# Fitting a nanobody to a DUF4232 protein, side chain by side chain

The site on the DUF4232 domain-containing protein from Allokutzneria posed a problem of mixed chemistry. Its strands and loops placed valine and isoleucine among acidic, basic and small polar residues, so a binder had to cover greasy surface while accommodating the charges beside it. A structure prediction model produced all the structures and binding outcomes described here, and none was measured.

Target sequence: MNRNTVVRGITAAAVAFGGLAVATTGVANAGTPAPCTASELTATAGDGQQGQDPLFRQLVVEFKAKDGVHCQLKGLPGELTFYKDGKPIPVTPKVKDADRAQVIDVRGIDTATLIVDIPKDGAPVTPTDEVSFTLPSANADVIRLPYTAGVAETPTISPVIGPTG

Starting nanobody sequence: QVQLQESGGGLVQPGGSLRLSCAASGSTFIIFKVGWYRQTPGNQRELVATIFASGSTDYADSLKGRFTISRENAENTVYLQMNSLKPEDTAIYYCKYLLRPGGEYPEHYWGQGTQVTVSS

The two are predicted to dock like this:
């Protein structure tokens, strides 16, 4: 065992009263939700607009926390990549509204939404069957979703948005 | 300025049907998705159904088969058809739009709610 201490002299201070020593080793701090991981979320992709924007269509991704999960997202997706038959179609997206990034609490009906604007006229459209990106989270886990509407340069990404405005 | 107007609530007997509607009006905007939610006193709002602008839909598991969300593109109006209503469906029903007004930042907008009461 450690000398000085290790756990010994310090244990009196730890009795600052977190509860039993055994319980304190397993107690999590519930005051600050952790950054979301891919396994904590269900991600659903949809097309945002049917013909209302003459210049862009939107990839809209909704992140819903699984039952009992409360975690956080903030900022821009990374490594946005499209695919056709397993072959990557890399893009260099523009960034919009980076200064509006907010911490988004994801829990229950409080979902987070990612919007990617993709040009539809005036640029060659490359066929796609999937899209991937890293979560806007400290964990930066990879999300890969079906996406068949095609892609043209230059998509625009913006920070994930939450249930409150 | 975006305004949402819900309608179609009311009193209905068990087994009956209601159709709720939620119309978005105001300046030009781009709609990304719309949801219906419900709330009973003392509880948090719960999801009922969502529809993306593309027409893709999703439902709370317990409500599949009884409730149908649909959208009228030309009117910026979303409907919730509620069939085989039960007393536990009694709640205030709210619509929520995710939309981007006039090139602005996209935001969520809530309706004021419409009461649905299922009672004999």
């Amino acid at each position: 065992m450690n000398r000085n201490t290790v756990v010994r002299g310090i244990t009196a201070a730890a009795v600052a009263f977190g509860g039993l020593a055994v319980a304190t080793t397993g107690v999590a701090n519930a005051g600050t939700p952790a950054p979301c991981t891919a396994s904590e979320l269900t991600a659903t992709a949809g097309d945002g607009q049917q013909g209302q924007d003459p210049l862009f269509r939107q990839l809209v991704v909704e992140f819903k926390a699984k039952d009992g999960v409360h975690c956080q997202l903030k900022g821009l997706p990374g490594e946005l990549t499209f695919y056709k038959d397993g072959k990557p179609i890399p893009v260099t997206p523009k960034v919009k509204d980076a200064d509006r990034a907010q911490v988004i609490d994801v829990r229950g009906i409080d979902t987070a939404t990612l919007i990617v604007d993709i040009p539809k006229d005036g640029a060659p459209v490359t066929p796609t069957d999937e899209v991937s990106f890293t979560l806007p989270s400290a964990n930066a886990d990879v999300i890969r979703l079906p996406y068949t509407a095609g892609v043209a340069e230059t998509p625009t990404i913006s920070p994930v948005i939450g249930p409150t405005g | 300025q975006v305004q949402l107007q819900e309608s179609g609530g009311g009193l209905v007997q068990p087994g009956g049907s209601l159709r709720l509607s939620c119309a978005a009006s105001g300046s030009t905007f781009i709609i990304f998705k719309v949801g219906w939610y419900r709330q009973t006193p003392g509880n948090q709002r719960e999801l009922v159904a969502t529809i993306f602008a593309s027409g893709s839909t999703d439902y709370a598991d317990s409500l599949k088969g009884r409730f149908t969300i649909s959208r009228e593109n030309a009117e910026n109006t979303v409907y919730l058809q509620m069939n085989s209503l039960k007393p536990e469906d009694t709640a205030i029903y709210y619509c929520k739009y995710l939309l981007r007004p006039g090139g602005e930042y996209p935001e969520h907008y809530w309706g004021q709610g419409t009461q649905v009461t299922v009672s004999s």

Residues are numbered sequentially along each chain, not by an antibody scheme. Each mutant was made from the best nanobody so far, called the working design, and compared with it.

## 1. E107H

The CDR3 change E107H was predicted to be tolerated, leaving binding about the same. The glutamate had no steady partner, whereas the histidine rested against target G165. That added contact brought no clear benefit, and the change was not kept.

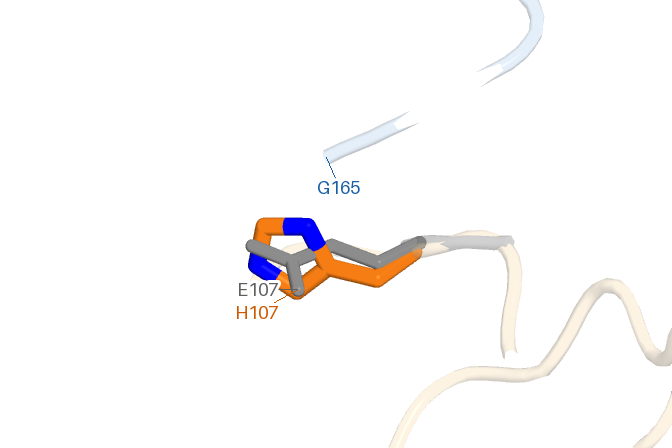
E107H is shown near target G165, with the old side chain gray, the new one orange and target residues blue. Here and below, any dashes link polar atoms that lie close in one sampled model; the description keeps to bonds found in a majority of the models.

## 2. Y105L

Y105L, also in CDR3, was predicted to weaken binding. The tyrosine had lain against target D97, R100 and I161, but leucine reached only D97. The smaller side chain probably could not span this patch, and a new contact between binder I30 and target Q52 did not compensate. Tyrosine stayed.

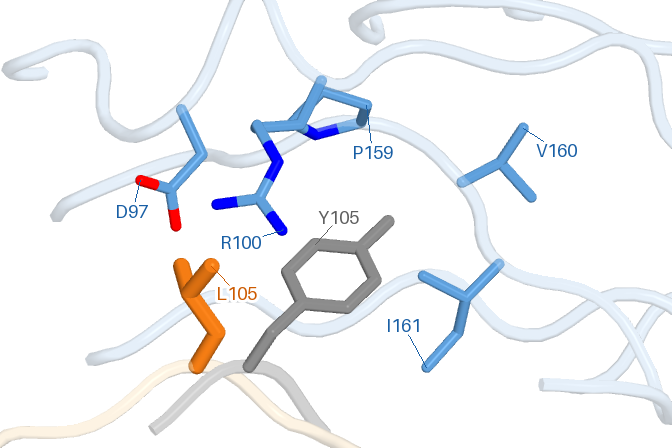
Y105L is shown with target D97, R100, P159, V160 and I161.

## 3. G103D

With G103D in CDR3, the mutant scored above the working design and replaced it. Glycine had only grazed target K96, whereas the aspartate hydrogen-bonded to that lysine through its own backbone. Its short, acidic side chain may have favored a loop shape suited to this bond.

Contacts also moved elsewhere. Binder F52 gained target V61 and T113, and binder H108 bonded to the backbone of target T164, while binder L98, Y105 and P106 each gave up some packing.

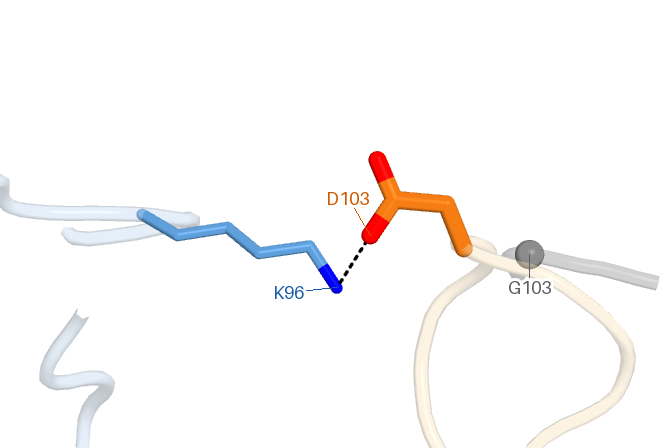
G103D is shown beside target K96.

## 4. Y105R

The Y105R mutant underperformed in silico and was set aside. Tyrosine had touched target D97 and R100. Arginine lost D97, and although it lay against target R100 and hydrogen-bonded to its backbone, it also brought positive charges close together. Repulsion plausibly outweighed the new bond.

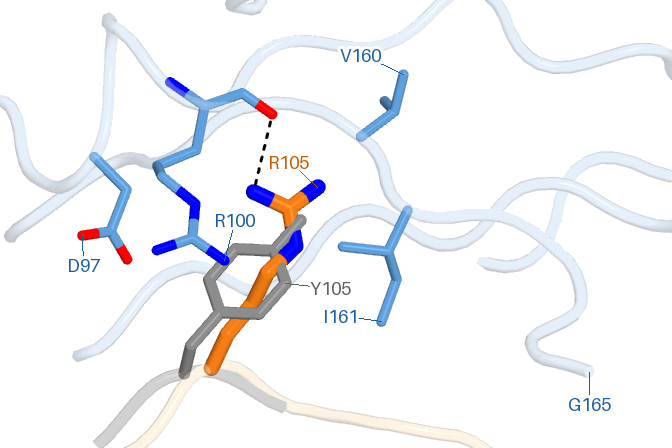
Y105R is shown among target D97, R100, V160, I161 and G165.

## 5. F32Y/K96H

Combining F32Y in CDR1 with K96H in CDR3 gave a mutant expected to be a weaker binder. Tyrosine kept the phenylalanine's contacts with target V60 and I115 and added Q58. The binder's K96 had brushed target P163, while histidine found no steady partner.

The nanobody also shifted on the target, and its F52 lost target V61 and T113. This mutant could not show which change was responsible, and neither was kept.

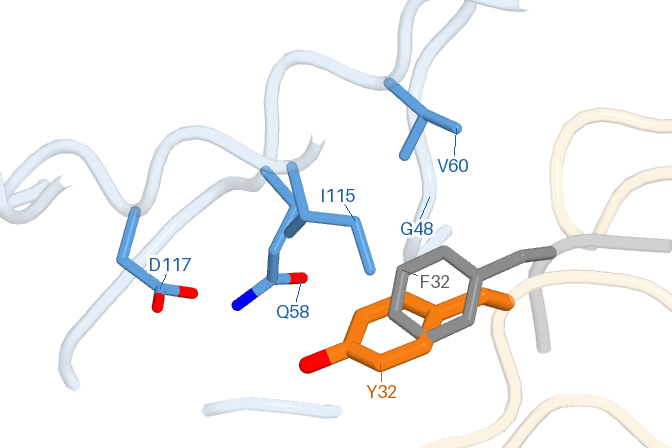
F32Y is shown with target G48, Q58, V60, I115 and D117.

## 6. R100K

R100K in the binder's CDR3 was predicted to be damaging. Arginine had formed a salt bridge with target D117 despite lying near the positive target K96. Lysine remained near that like charge but lost the bridge. Arginine's longer reach and broader charged group probably mattered, and it was retained.

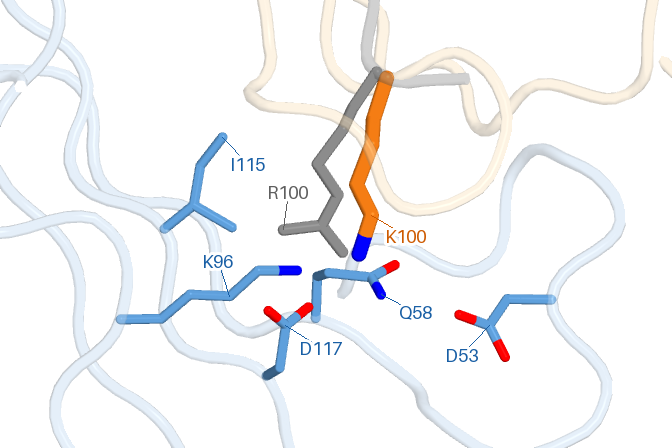
The binder change R100K is shown with target D53, Q58, K96, I115 and D117.

## 7. F52K

In CDR2, F52K scored below the working design and was dropped. The phenylalanine had covered target V60, V61, E62 and T113 on the strands. Lysine made only glancing contact with target T44 and E62, and the nanobody moved. A nearby glutamate did not guarantee a salt bridge, and the flexible, charged chain was apparently a poor substitute for the ring's flat surface.

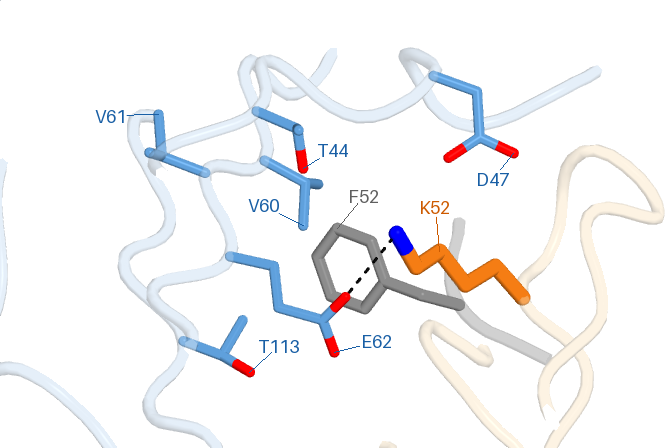
F52K is shown with target T44, D47, V60, V61, E62 and T113.

## 8. A53V

The neighboring change A53V scored about level with the working design. Valine preserved alanine's contact with target V60 and reached G46 too, but binder F52 lost target T113. The gain and loss may have cancelled, and alanine remained.

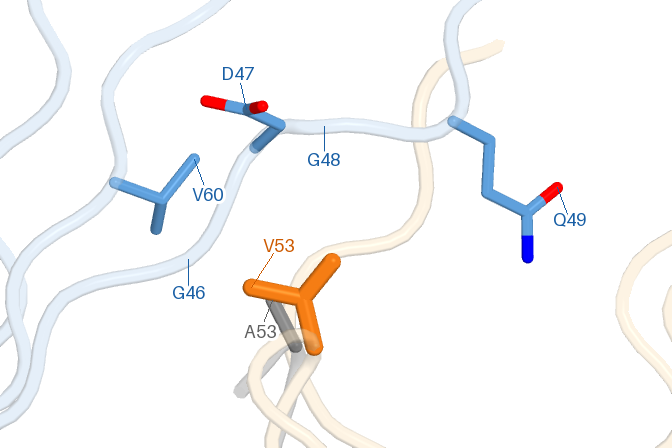
A53V is shown with target G46, D47, G48, Q49 and V60.

## 9. F32Y/D103L

F32Y/D103L was predicted to weaken binding. Tyrosine again added target Q58 to V60 and I115. Leucine, however, scarcely reached target K96, and the backbone hydrogen bond made by aspartate disappeared, as did the bond from binder H108 to the backbone of target T164. These losses offered a possible explanation, but the tyrosine could also have contributed. Both changes were discarded.

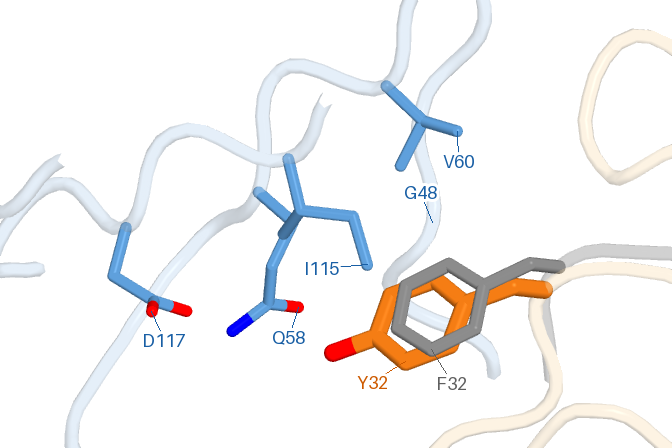
The F32Y change is shown among target G48, Q58, V60, I115 and D117.

## 10. A53S/S54N

The CDR2 pair A53S/S54N outperformed the working design in silico, and both changes were carried forward. Binder position 53 exchanged its contact with target V60 for one with Q49. At position 54, serine had skimmed target T44, A45 and G46, whereas asparagine settled against G46.

Farther away, binder K33 gained hydrogen bonds to target T113 and the backbone of T111, and binder framework residue Y37 bonded to target D110. Binder F52 meanwhile lost target V60, V61 and T113. Trading packing for polar bonds may have produced the benefit, which could not be assigned to either change alone.

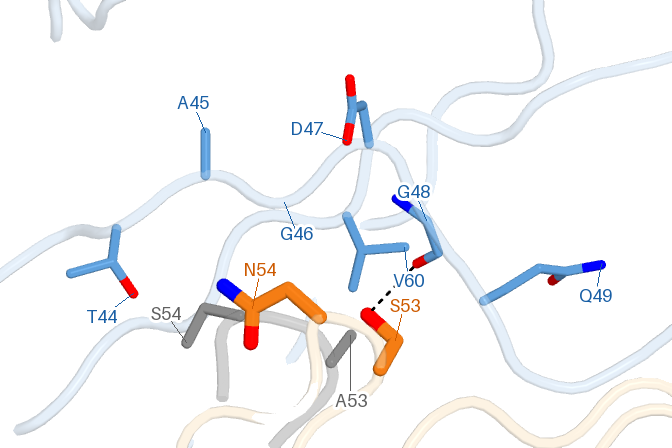
A53S/S54N is shown with target T44 through Q49 and V60.

## 11. F32Y

Made by itself, F32Y was predicted to be severely damaging and was not kept. Both rings touched target Q58, V60 and I115, so the local contacts did not explain the drop. Elsewhere, hydrogen bonds vanished between binder K33 and the target T111 backbone, binder Y37 and target D110, and binder D103 and target K96.

The added hydroxyl may have been hard to accommodate against this largely nonpolar patch. That reading also fitted the earlier mutants containing F32Y.

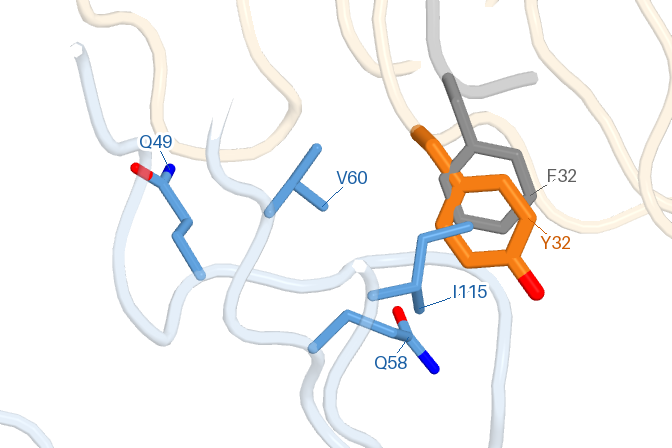
F32Y is shown with target Q49, Q58, V60 and I115.

## 12. D103E

The D103E mutant was expected to be a much weaker binder. The backbone bond to target K96 was gone, and glutamate made no lasting contact. The nanobody changed position, its F52 gaining target T44 and V60 while its K33 and Y37 lost their bonds to target T111 and D110, respectively.

Because the charge was unchanged, the extra methylene group probably disturbed the loop's geometry. Aspartate stayed.

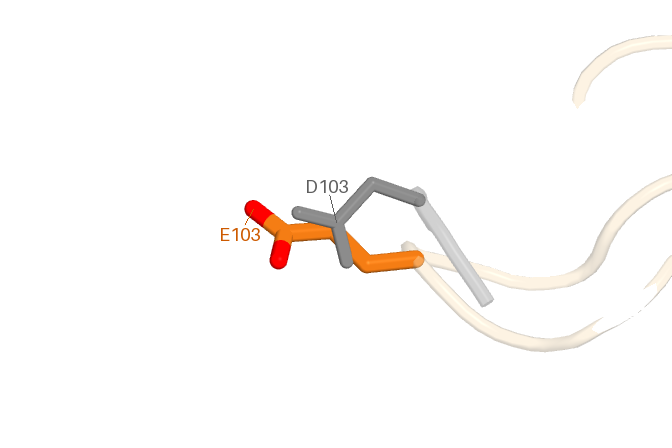
D103E is shown with no target residue close enough to be drawn.

## 13. P101L

P101L in CDR3 was predicted to strengthen binding and entered the working design. Neither proline nor leucine made steady contact with the target. However, binder Y105 gained a hydrogen bond to the backbone of target P159, and binder S53 came against target D47. The effect was presumably indirect: removing proline's backbone constraint may have let the loop seat its other residues better.

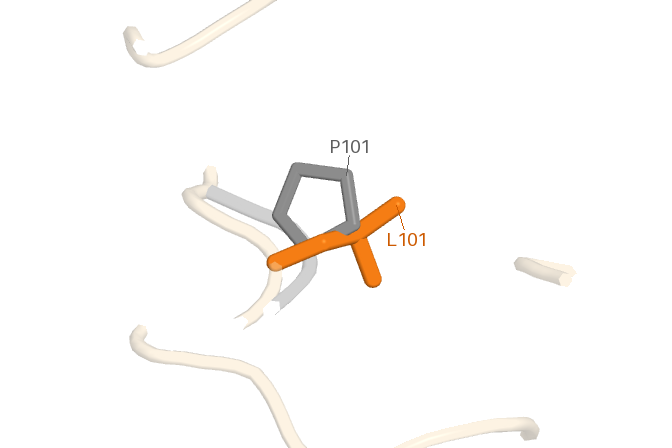
P101L is shown without target residues, as none lay near enough to draw.

## 14. H108F

The CDR3 change H108F was predicted to be roughly neutral. Histidine had hydrogen-bonded to the backbone of target G162, P163 and T164 and lain along P163 through G165. Phenylalanine, whose ring cannot make those bonds, leaned on target I161 and G162 instead, while binder Y105 gained packing with target S158 and P159. Nonpolar contact may have offset the lost bonds, but with no clear advantage, histidine remained.

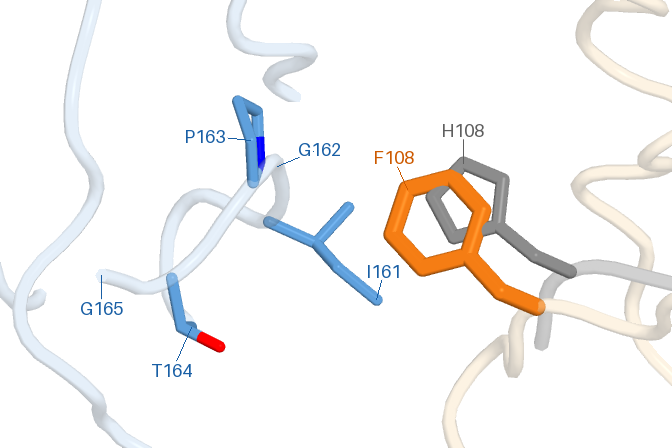
H108F is shown beside target I161 through G165.

## 15. I31V

I31V in CDR1 scored far below the working design and was rejected. Isoleucine had rested on target Q49, while the shorter valine only grazed Q52. Binder N76 gained a bond to target Q52, but binder K33 lost its bond to the target T111 backbone, and binder L47 and S53 lost packing with target D110 and D47, respectively. The missing methyl group may have helped to position the wider interface.

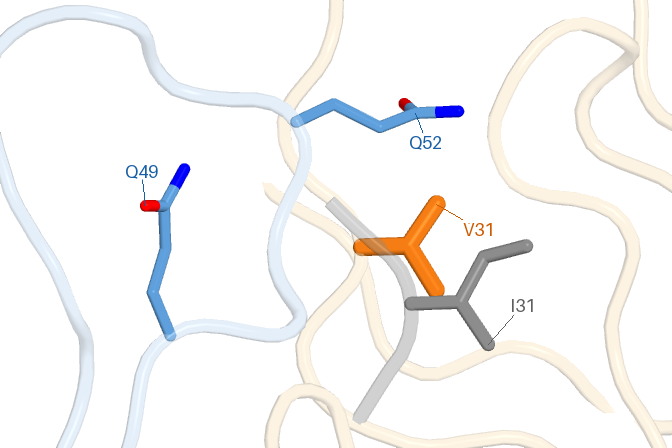
I31V is shown with target Q49 and Q52.

## The resulting design

The best design overall was mutant 13, which carried A53S/S54N/P101L/G103D. It was expected to be a much stronger binder than the starting nanobody, and its interface was predicted with confidence.

Final sequence: QVQLQESGGGLVQPGGSLRLSCAASGSTFIIFKVGWYRQTPGNQRELVATIFSNGSTDYADSLKGRFTISRENAENTVYLQMNSLKPEDTAIYYCKYLLRLGDEYPEHYWGQGTQVTVSS

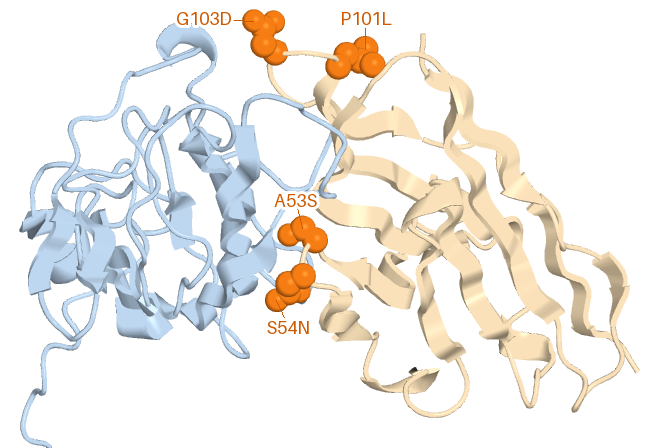
The whole final complex is shown with the target pale blue, the binder pale orange and the side chains that differ from the start as orange spheres.

## What this target wanted from a binder

The predictions favored a nonpolar center, with binder F32 on target Q58, V60 and I115, and isoleucine at position 31 reaching target Q49. They preferred aromatic rings at binder positions 52 and 105 to the replacements tried.

Around these, they favored well-placed polar groups: binder R100 bridging to target D117, a short aspartate at 103 with its backbone bonded to target K96, and the binder pair S53 and N54 bonding to the backbone of target D47 and A45. Binder K33, Y37 and D58 paired with target E62, D110 and K64, respectively, though they were never varied. Leucine was preferred to proline at binder position 101, while positions 107 and 108 allowed some freedom.

The predictions argued against shrinking binder Y105 or placing a positive charge there or at position 52. They also warned against assuming that similar side chains are interchangeable, since F32Y, R100K, D103E and I31V all weakened modelled binding.